# Reviewing a minibinder against UPF0235 protein A2Z48_08370

The target is the bacterial UPF0235 protein A2Z48_08370.

Target sequence: MLHVEMGTVTVRVVPRAGRTVVEAGPNGIQVRVRAAPEGGRATEEARRAIASTLGVAPSAVRLVRGATARIKVFAIDGLTADDLRVRLGGT

Starting minibinder: ENEEEYFGGGGDSEEGRVGMEIFRVLQFLINSSKDADAVMKGMEKLKEILKNKKVSKEMLEIILEPLKNIPEELSRAMREFVEEKLKELQ

Backbone model:
């Protein structure tokens, strides 16, 4: 049976920002969102921003860990860890 | 009501500073996963943080996820250490 390695990305979410942007830098990936950190809104906005940046459907991006934390882990269906490294690091 | 997300500790708090430090070490480990010496140095830094600072159950669970992408022989000790700390929070 062929096993498939699912890609994950670990990001830091910054809520109440002036704009929504995914920033890749030497210290990792930061996702600025306009939403407040309540009602799941900051997480949802981050999820959609990650999907948009990676060029995948929002449904392909799922929160795995960090529901109440600034540091969150998202799984990306259909992309390997190497695919994520290329798409986020090569831009 | 408790389905509301909130980011405990805020960005400038001690919890926020520790979280940022952990985040940086995790990114270093992920980016250096092919270099055993670098990985070992990052693991020592992570262990130092976890021994000297209070870290939430949720943060410990977050730490375990990227460790899955590091070769077992390099990550086993840290995974076991974190799992032991999780048991202590029972």

Every structure and binding outcome described here is a computational prediction rather than a measurement.

## Gly10→Arg/Glu65→Asp

Per the model, Gly10→Arg/Glu65→Asp probably lowers affinity sharply, so the starting design remains the current lead. The binder's Glu65, on helix 3, forms a salt bridge with target Arg65 and rests against target Val73, while its loop residue Gly10 grazes target Arg70. The new design cannot be placed reliably. A shorter acid may reach less well, and a new arginine may repel target Arg70, but the effects cannot be separated.

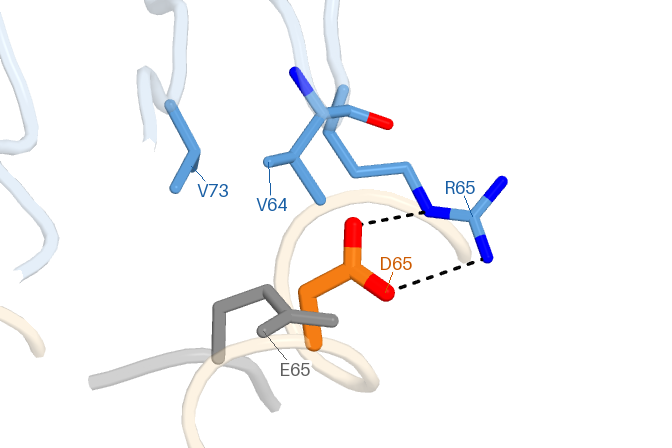
Binder Glu65→Asp, with the old side chain gray, the new one orange, and target Val64, Arg65 and Val73 blue. In every panel, a dashed line is a polar contact in that particular model; the text goes by what most predictions agree on, which may be fewer bonds.

## Met20→Asp

Relative to the current lead, Met20→Asp is predicted to bind better, and it is carried forward. Met20, on binder helix 1, lies against target Arg12. Aspartate keeps that contact and adds a salt bridge. The charge pairing seems to outweigh the loss of a hydrogen bond from binder Gln27 to the backbone of target Thr10.

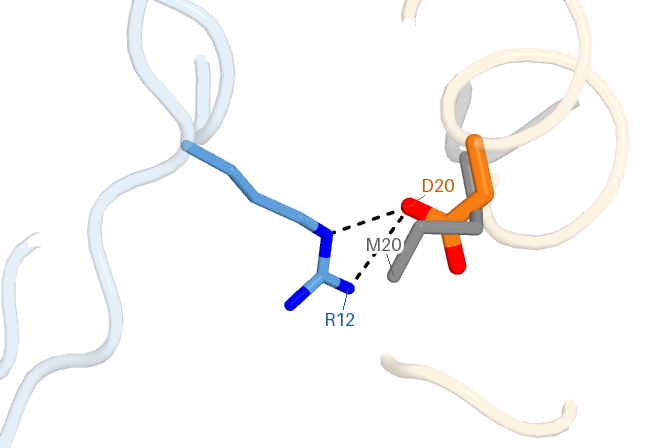
Binder Met20→Asp beside target Arg12.

## Glu3→Tyr/Gly11→Ser/Gln27→Asn/Ser33→Arg

If these replacements are introduced, the predicted verdict for binding is improvement, and the design becomes the current lead. On helix 1, binder Asn27 keeps glutamine's contacts with target Asn27 and Gly28 and adds a hydrogen bond to the former's backbone. Binder loop position 33, previously unengaged, now forms a salt bridge with target Asp82, though it also lies against the like-charged target Arg85.

Binder Ser11, like glycine, only brushes target Arg12. Binder Tyr3 gives up a backbone hydrogen bond with target Gly39, and binder Glu5 loses contacts with target Pro37, Glu38 and Gly40. The new polar interactions may offset these losses, but no single replacement can take the credit.

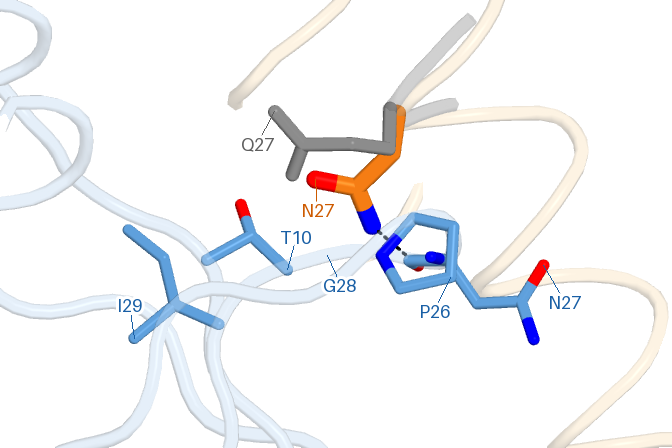
Binder Gln27→Asn near target Thr10, Asn27 and Gly28.

## Phe23→Arg/Glu61→Met

The model suggests that Phe23→Arg/Glu61→Met greatly lowers affinity, and neither is kept. Phe23, on binder helix 1, nestles among target Thr10, Val11, Arg12, Gly28 and Ile71, whereas Glu61, on binder helix 3, only skims target Arg65. No dependable complex emerges after the change. The likelier cause is trading a well-packed ring for a positive charge beside target Arg12, although Glu61→Met may contribute.

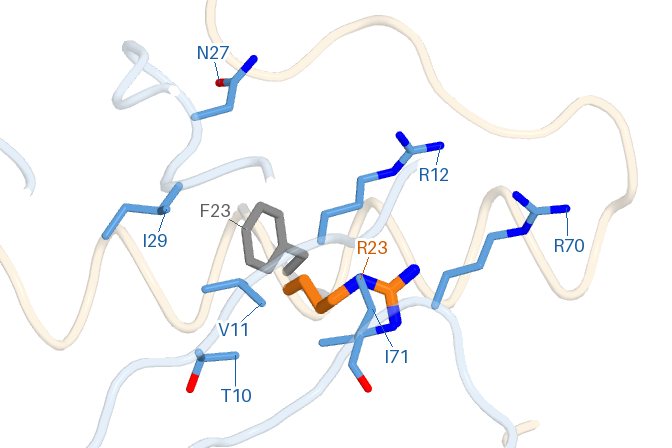
Binder Phe23→Arg, laid onto the earlier pose, among target Thr10, Val11, Arg12 and Ile71.

## Tyr3→Glu/Ser11→Gly/Asp12→Glu/Asn27→Gln

Compared with the current lead, this design is expected to bind worse and is set aside. Binder Gln27 still touches target Asn27 and Gly28 but lacks the shorter amide's hydrogen bond to the backbone. In the binder's loop, Glu3 and Gly11 make only glancing contacts, and position 12 stays unengaged. Binder Phe7 and Gly10 actually gain interactions with target Arg70, so the contacts explain the decline only in part.

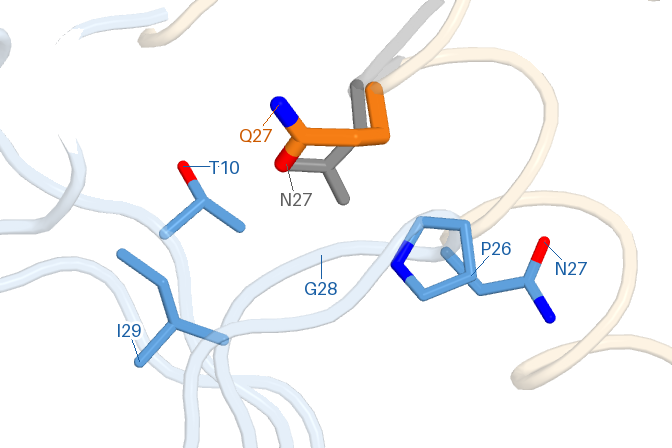
Binder Asn27→Gln near target Pro26, Asn27 and Gly28.

## Ile62→Asp

With Ile62→Asp, the computed verdict for binding is severe impairment, so isoleucine stays. From binder helix 3, it fits against target Arg65, Gly66 and Ile71. With aspartate, the binder finds no convincing position. An acid might seem a good partner for target Arg65, but this spot appears to need nonpolar bulk, and partly burying a carboxylate would be costly.

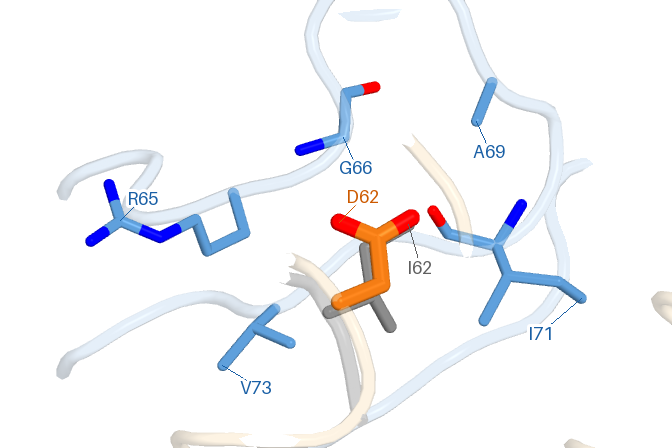
Binder Ile62→Asp, laid onto the earlier pose, beside target Arg65, Gly66 and Ile71.

## Arg33→Ser/Glu65→Asp

Per the model, Arg33→Ser/Glu65→Asp probably weakens affinity substantially, and the current lead stands. Serine in the binder's loop forfeits the salt bridge to target Asp82. On helix 3, binder Asp65 still pairs with target Arg65 and touches target Val73, but loses glutamate's packing against target Val64 and Arg65, and the binder shifts. Either loss could matter; keeping the salt bridge at position 65 is not enough here.

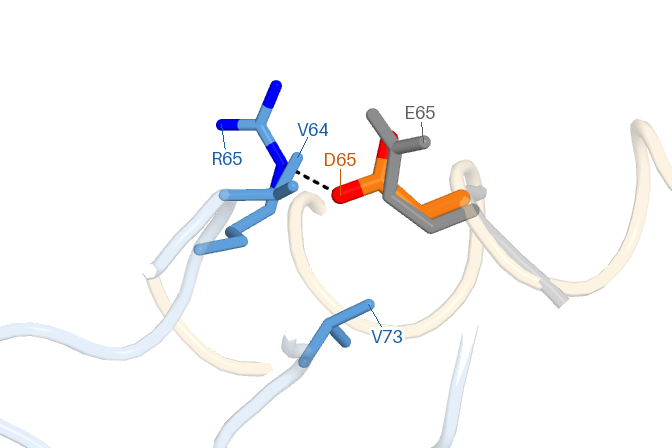
Binder Glu65→Asp beside target Val64, Arg65 and Val73.

## Glu58→Arg

Relative to the current lead, Glu58→Arg is predicted to bind far worse and is dropped. Glu58, on binder helix 3, sits against target Gly66 and Thr68, hydrogen bonding to the backbone of target Ala67 and Thr68 and to the threonine side chain. The arginine design has no reliable docked arrangement. Arginine is a bulky hydrogen bond donor, which plausibly cannot stand in for a carboxylate accepting bonds from this loop.

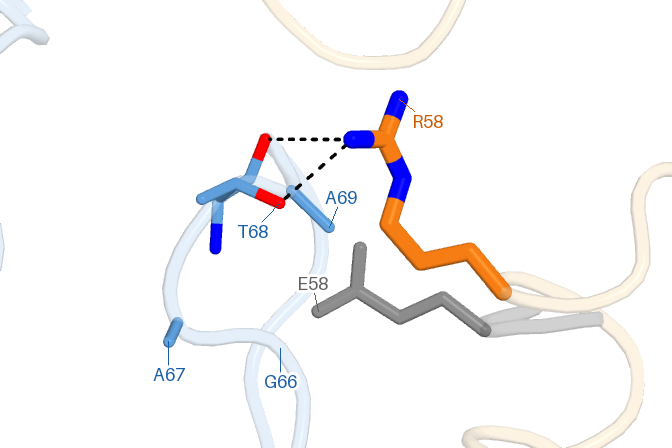
Binder Glu58→Arg at target Gly66, Ala67, Thr68 and Ala69.

## Gly10→Leu

If Gly10→Leu is introduced, the modelled result is a large impairment of binding, so glycine is retained. Both residues merely graze target Arg70 from the binder's loop, yet the binder moves on the target. Direct contacts do not explain the result. The loop may need glycine's backbone freedom or small size, which would also fit the earlier design containing Gly10→Arg.

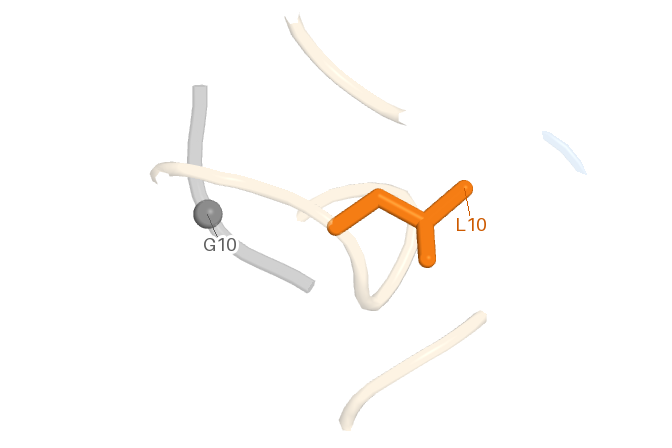
Binder Gly10→Leu, with the old binder laid onto the new pose and no target residue close enough to draw.

## Asn2→Glu/Asp20→Met/Asn27→Gln/Asn31→Gln

According to the model, these replacements probably lower affinity a great deal, and none is kept. On helix 1, binder Met20 touches target Arg12 without the salt bridge, and binder Gln27 keeps only the contact with target Gly28, losing the hydrogen bond to target Asn27. The pose changes, and binder position 2 brushes target Arg32 instead of Arg16. Binder position 31 has no lasting contact either way. The lost salt bridge likely contributes, since Met20→Asp helps on its own.

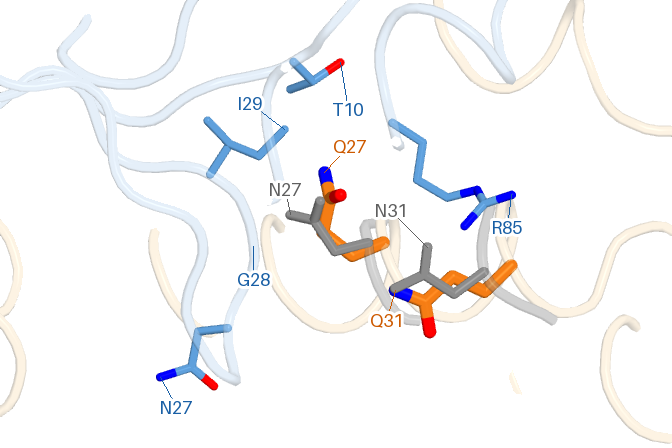
Binder Asn27→Gln/Asn31→Gln with target Thr10, Asn27, Gly28 and Arg85.

## Ile62→Asn

Against the current lead, Ile62→Asn is expected to bind much worse and is discarded. Binder Ile62 covers target Arg65, Gly66 and Ile71, while the asparagine design yields no trustworthy complex. Because asparagine is neutral, charge alone cannot account for both this result and the aspartate one. Loss of branched, hydrophobic bulk is a better shared explanation.

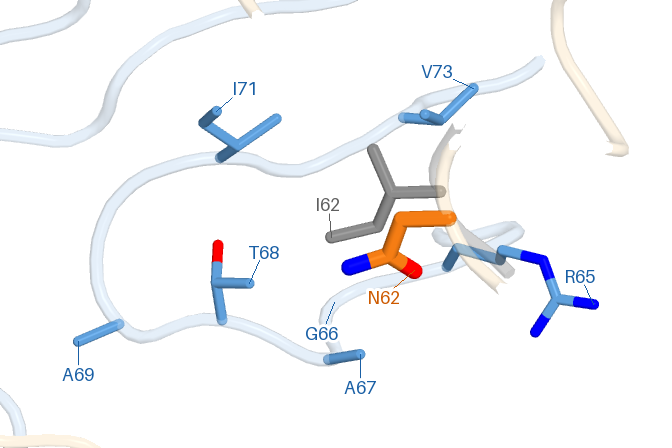
Binder Ile62→Asn near target Arg65, Gly66, Ile71 and Val73.

## Glu1→His/Phe23→Leu/Met59→Leu/Ile62→Leu

With these replacements, the predicted verdict for binding is major impairment, leaving the current lead in place. Binder Glu1 has no steady partner, but binder Phe23, Met59 and Ile62 converge on target Ile71 from helices 1 and 3. The new design cannot be docked with confidence. Leucine keeps the cluster hydrophobic, so shape probably matters too, although no individual replacement can be blamed.

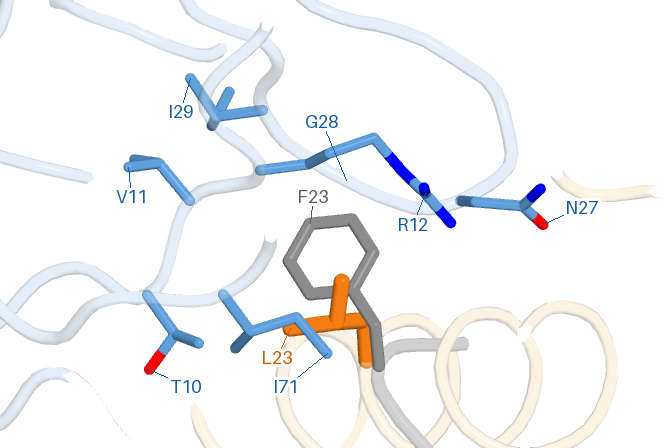
Binder Phe23→Leu among target Thr10, Val11, Arg12, Gly28 and Ile71.

## Phe23→Ser/Ile62→Leu

Per the model, Phe23→Ser/Ile62→Leu probably cuts affinity steeply, and both are rejected. The resulting pose is too uncertain to assign contacts. Serine is likely too small to fill the ring's place against target Thr10, Val11 and Arg12, while leucine moves the branch point beside target Ile71. Ile62→Leu again has company, so its own cost is unknown.

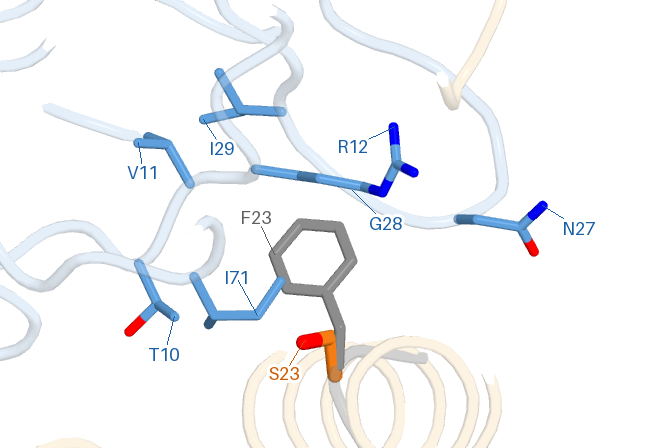
Binder Phe23→Ser, laid onto the earlier pose, near target Thr10, Val11, Arg12 and Ile71.

## Tyr3→Glu/Glu5→Asp

Relative to the current lead, Tyr3→Glu/Glu5→Asp is predicted to bind better, and both are carried forward. Beforehand, neither binder loop residue holds the target steadily. Now the pose shifts, and binder Asp5 tucks against target Pro37, Glu38, Gly40 and Ala42, hydrogen bonding to the backbone of target Arg41, Ala42 and Thr43. These residues begin a helix, where exposed backbone NH groups suit a short carboxylate.

Binder Tyr6 also gains a backbone hydrogen bond with target Pro37, and binder Phe7 gains contact with target Val13 and Pro15. Binder Glu3 only skims target Gly39 and Gly40, so the aspartate looks like the main contributor, though it is not tested alone.

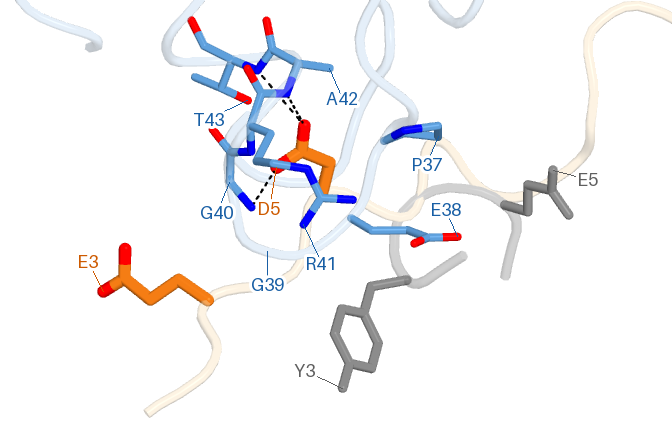
Binder Tyr3→Glu/Glu5→Asp, with the old binder laid onto the new pose, beside target Pro37 through Thr43.

## Glu58→Leu/Glu65→Lys

If Glu58→Leu/Glu65→Lys is introduced, binding is expected to suffer heavily, so both helix 3 glutamates stay. No credible bound arrangement is found. Leucine cannot make the glutamate's hydrogen bonds to target Ala67 and Thr68, and lysine puts a positive charge where an acid pairs with target Arg65. Either change could be responsible.

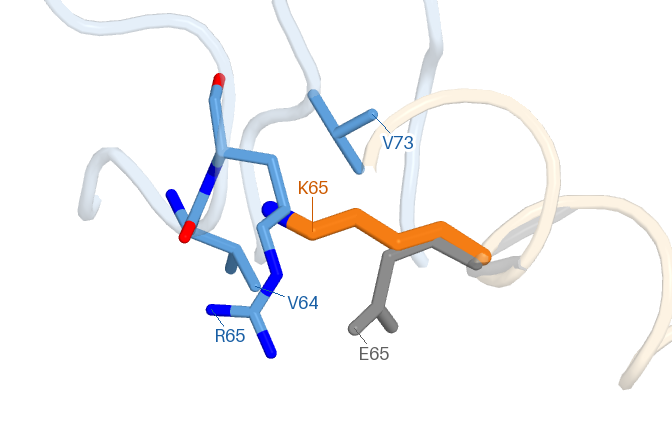
Binder Glu65→Lys, laid onto the earlier pose, beside target Val64, Arg65 and Val73.

## Glu3→Asn/Glu4→Ser/Asp5→Leu/Phe23→Tyr

The model indicates that this set probably lowers affinity greatly, and it is not adopted. Binder positions 3 and 4 lose their light contacts, and binder Leu5 lets go of the helix beginning at target Arg41. As the pose shifts, binder Tyr6 and Phe7 lose their recent gains. On helix 1, binder Tyr23 adds hydrogen bonds to the backbone of target Thr10 and Ile29 but no longer lies against target Arg12. Release of the binder's loop is a plausible cause, leaving tyrosine's own effect unresolved.

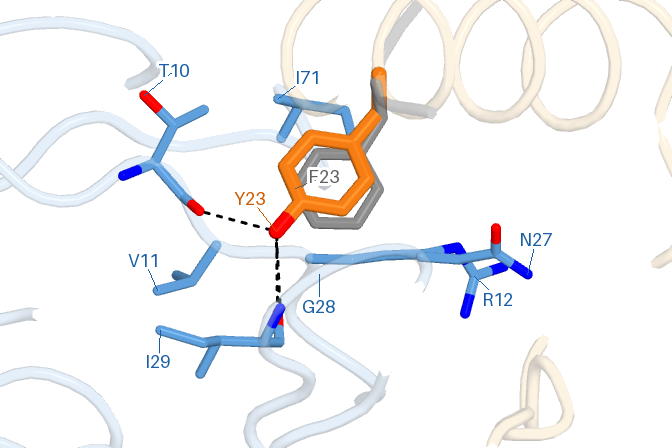
Binder Phe23→Tyr with target Thr10, Val11, Arg12, Ile29 and Ile71.

## Met59→Phe

Compared with the current lead, Met59→Phe is computed to bind worse, so methionine stays. Either side chain reaches target Ile71 from binder helix 3. Binder Asn27 regains its hydrogen bond to the backbone of target Asn27, but binder Glu58 loses its packing against target Thr68. The rigid ring may fit less comfortably than flexible methionine and disturb its neighbor.

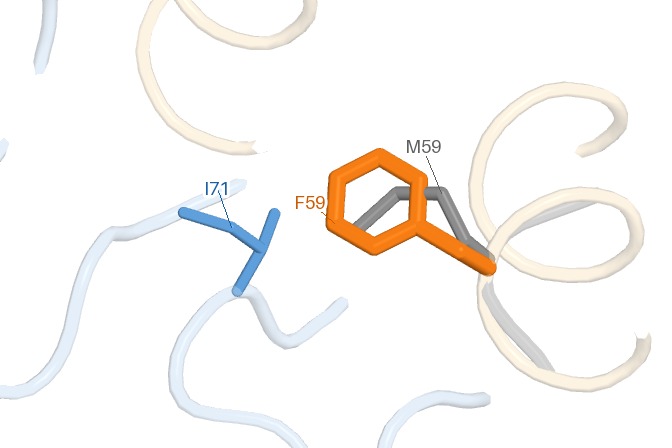
Binder Met59→Phe beside target Ile71.

## The final design and what the target wants

The best design overall carries Glu5→Asp/Gly11→Ser/Met20→Asp/Gln27→Asn/Ser33→Arg. It is predicted to bind far better than the start, with a confidently modelled interface.

Final sequence: ENEEDYFGGGSDSEEGRVGDEIFRVLNFLINSRKDADAVMKGMEKLKEILKNKKVSKEMLEIILEPLKNIPEELSRAMREFVEEKLKELQ

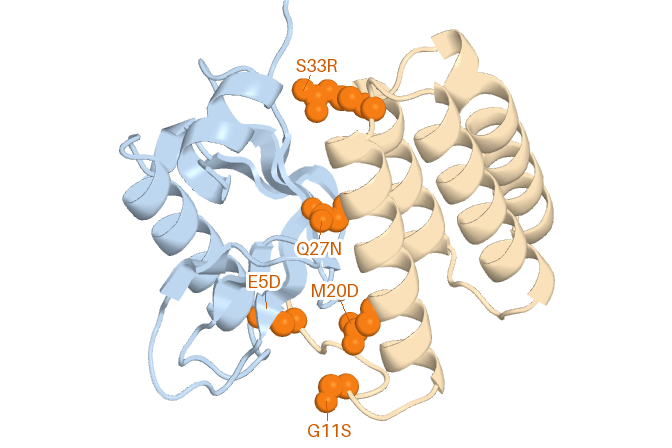
The whole final complex, with the target pale blue, the binder pale orange and side chains that differ from the start as orange spheres.

The predictions favor a closely fitted hydrophobic center around target Ile71, supplied by the binder's aromatic Phe23, flexible Met59 and branched Ile62. Around it, they favor well-placed acids: binder Asp20 and Glu65 for target Arg12 and Arg65, binder Glu58 for the backbone of target Ala67 and Thr68, and binder Asp5 for the helix beginning at target Arg41. In the binder's loop, Phe7 adds broad aromatic contact, and glycine is preferred at position 10. Binder Asn27 and Arg33, the latter paired with target Asp82, are supported only as part of a group.

The predictions argue against small polar residues at binder position 62, arginine at 58, phenylalanine at 59 and bulk at 10. Designs that remove the ring at 23, shorten the acid or reverse its charge at 65, or put leucine at 5 also fare poorly in the model, although those replacements always come with others.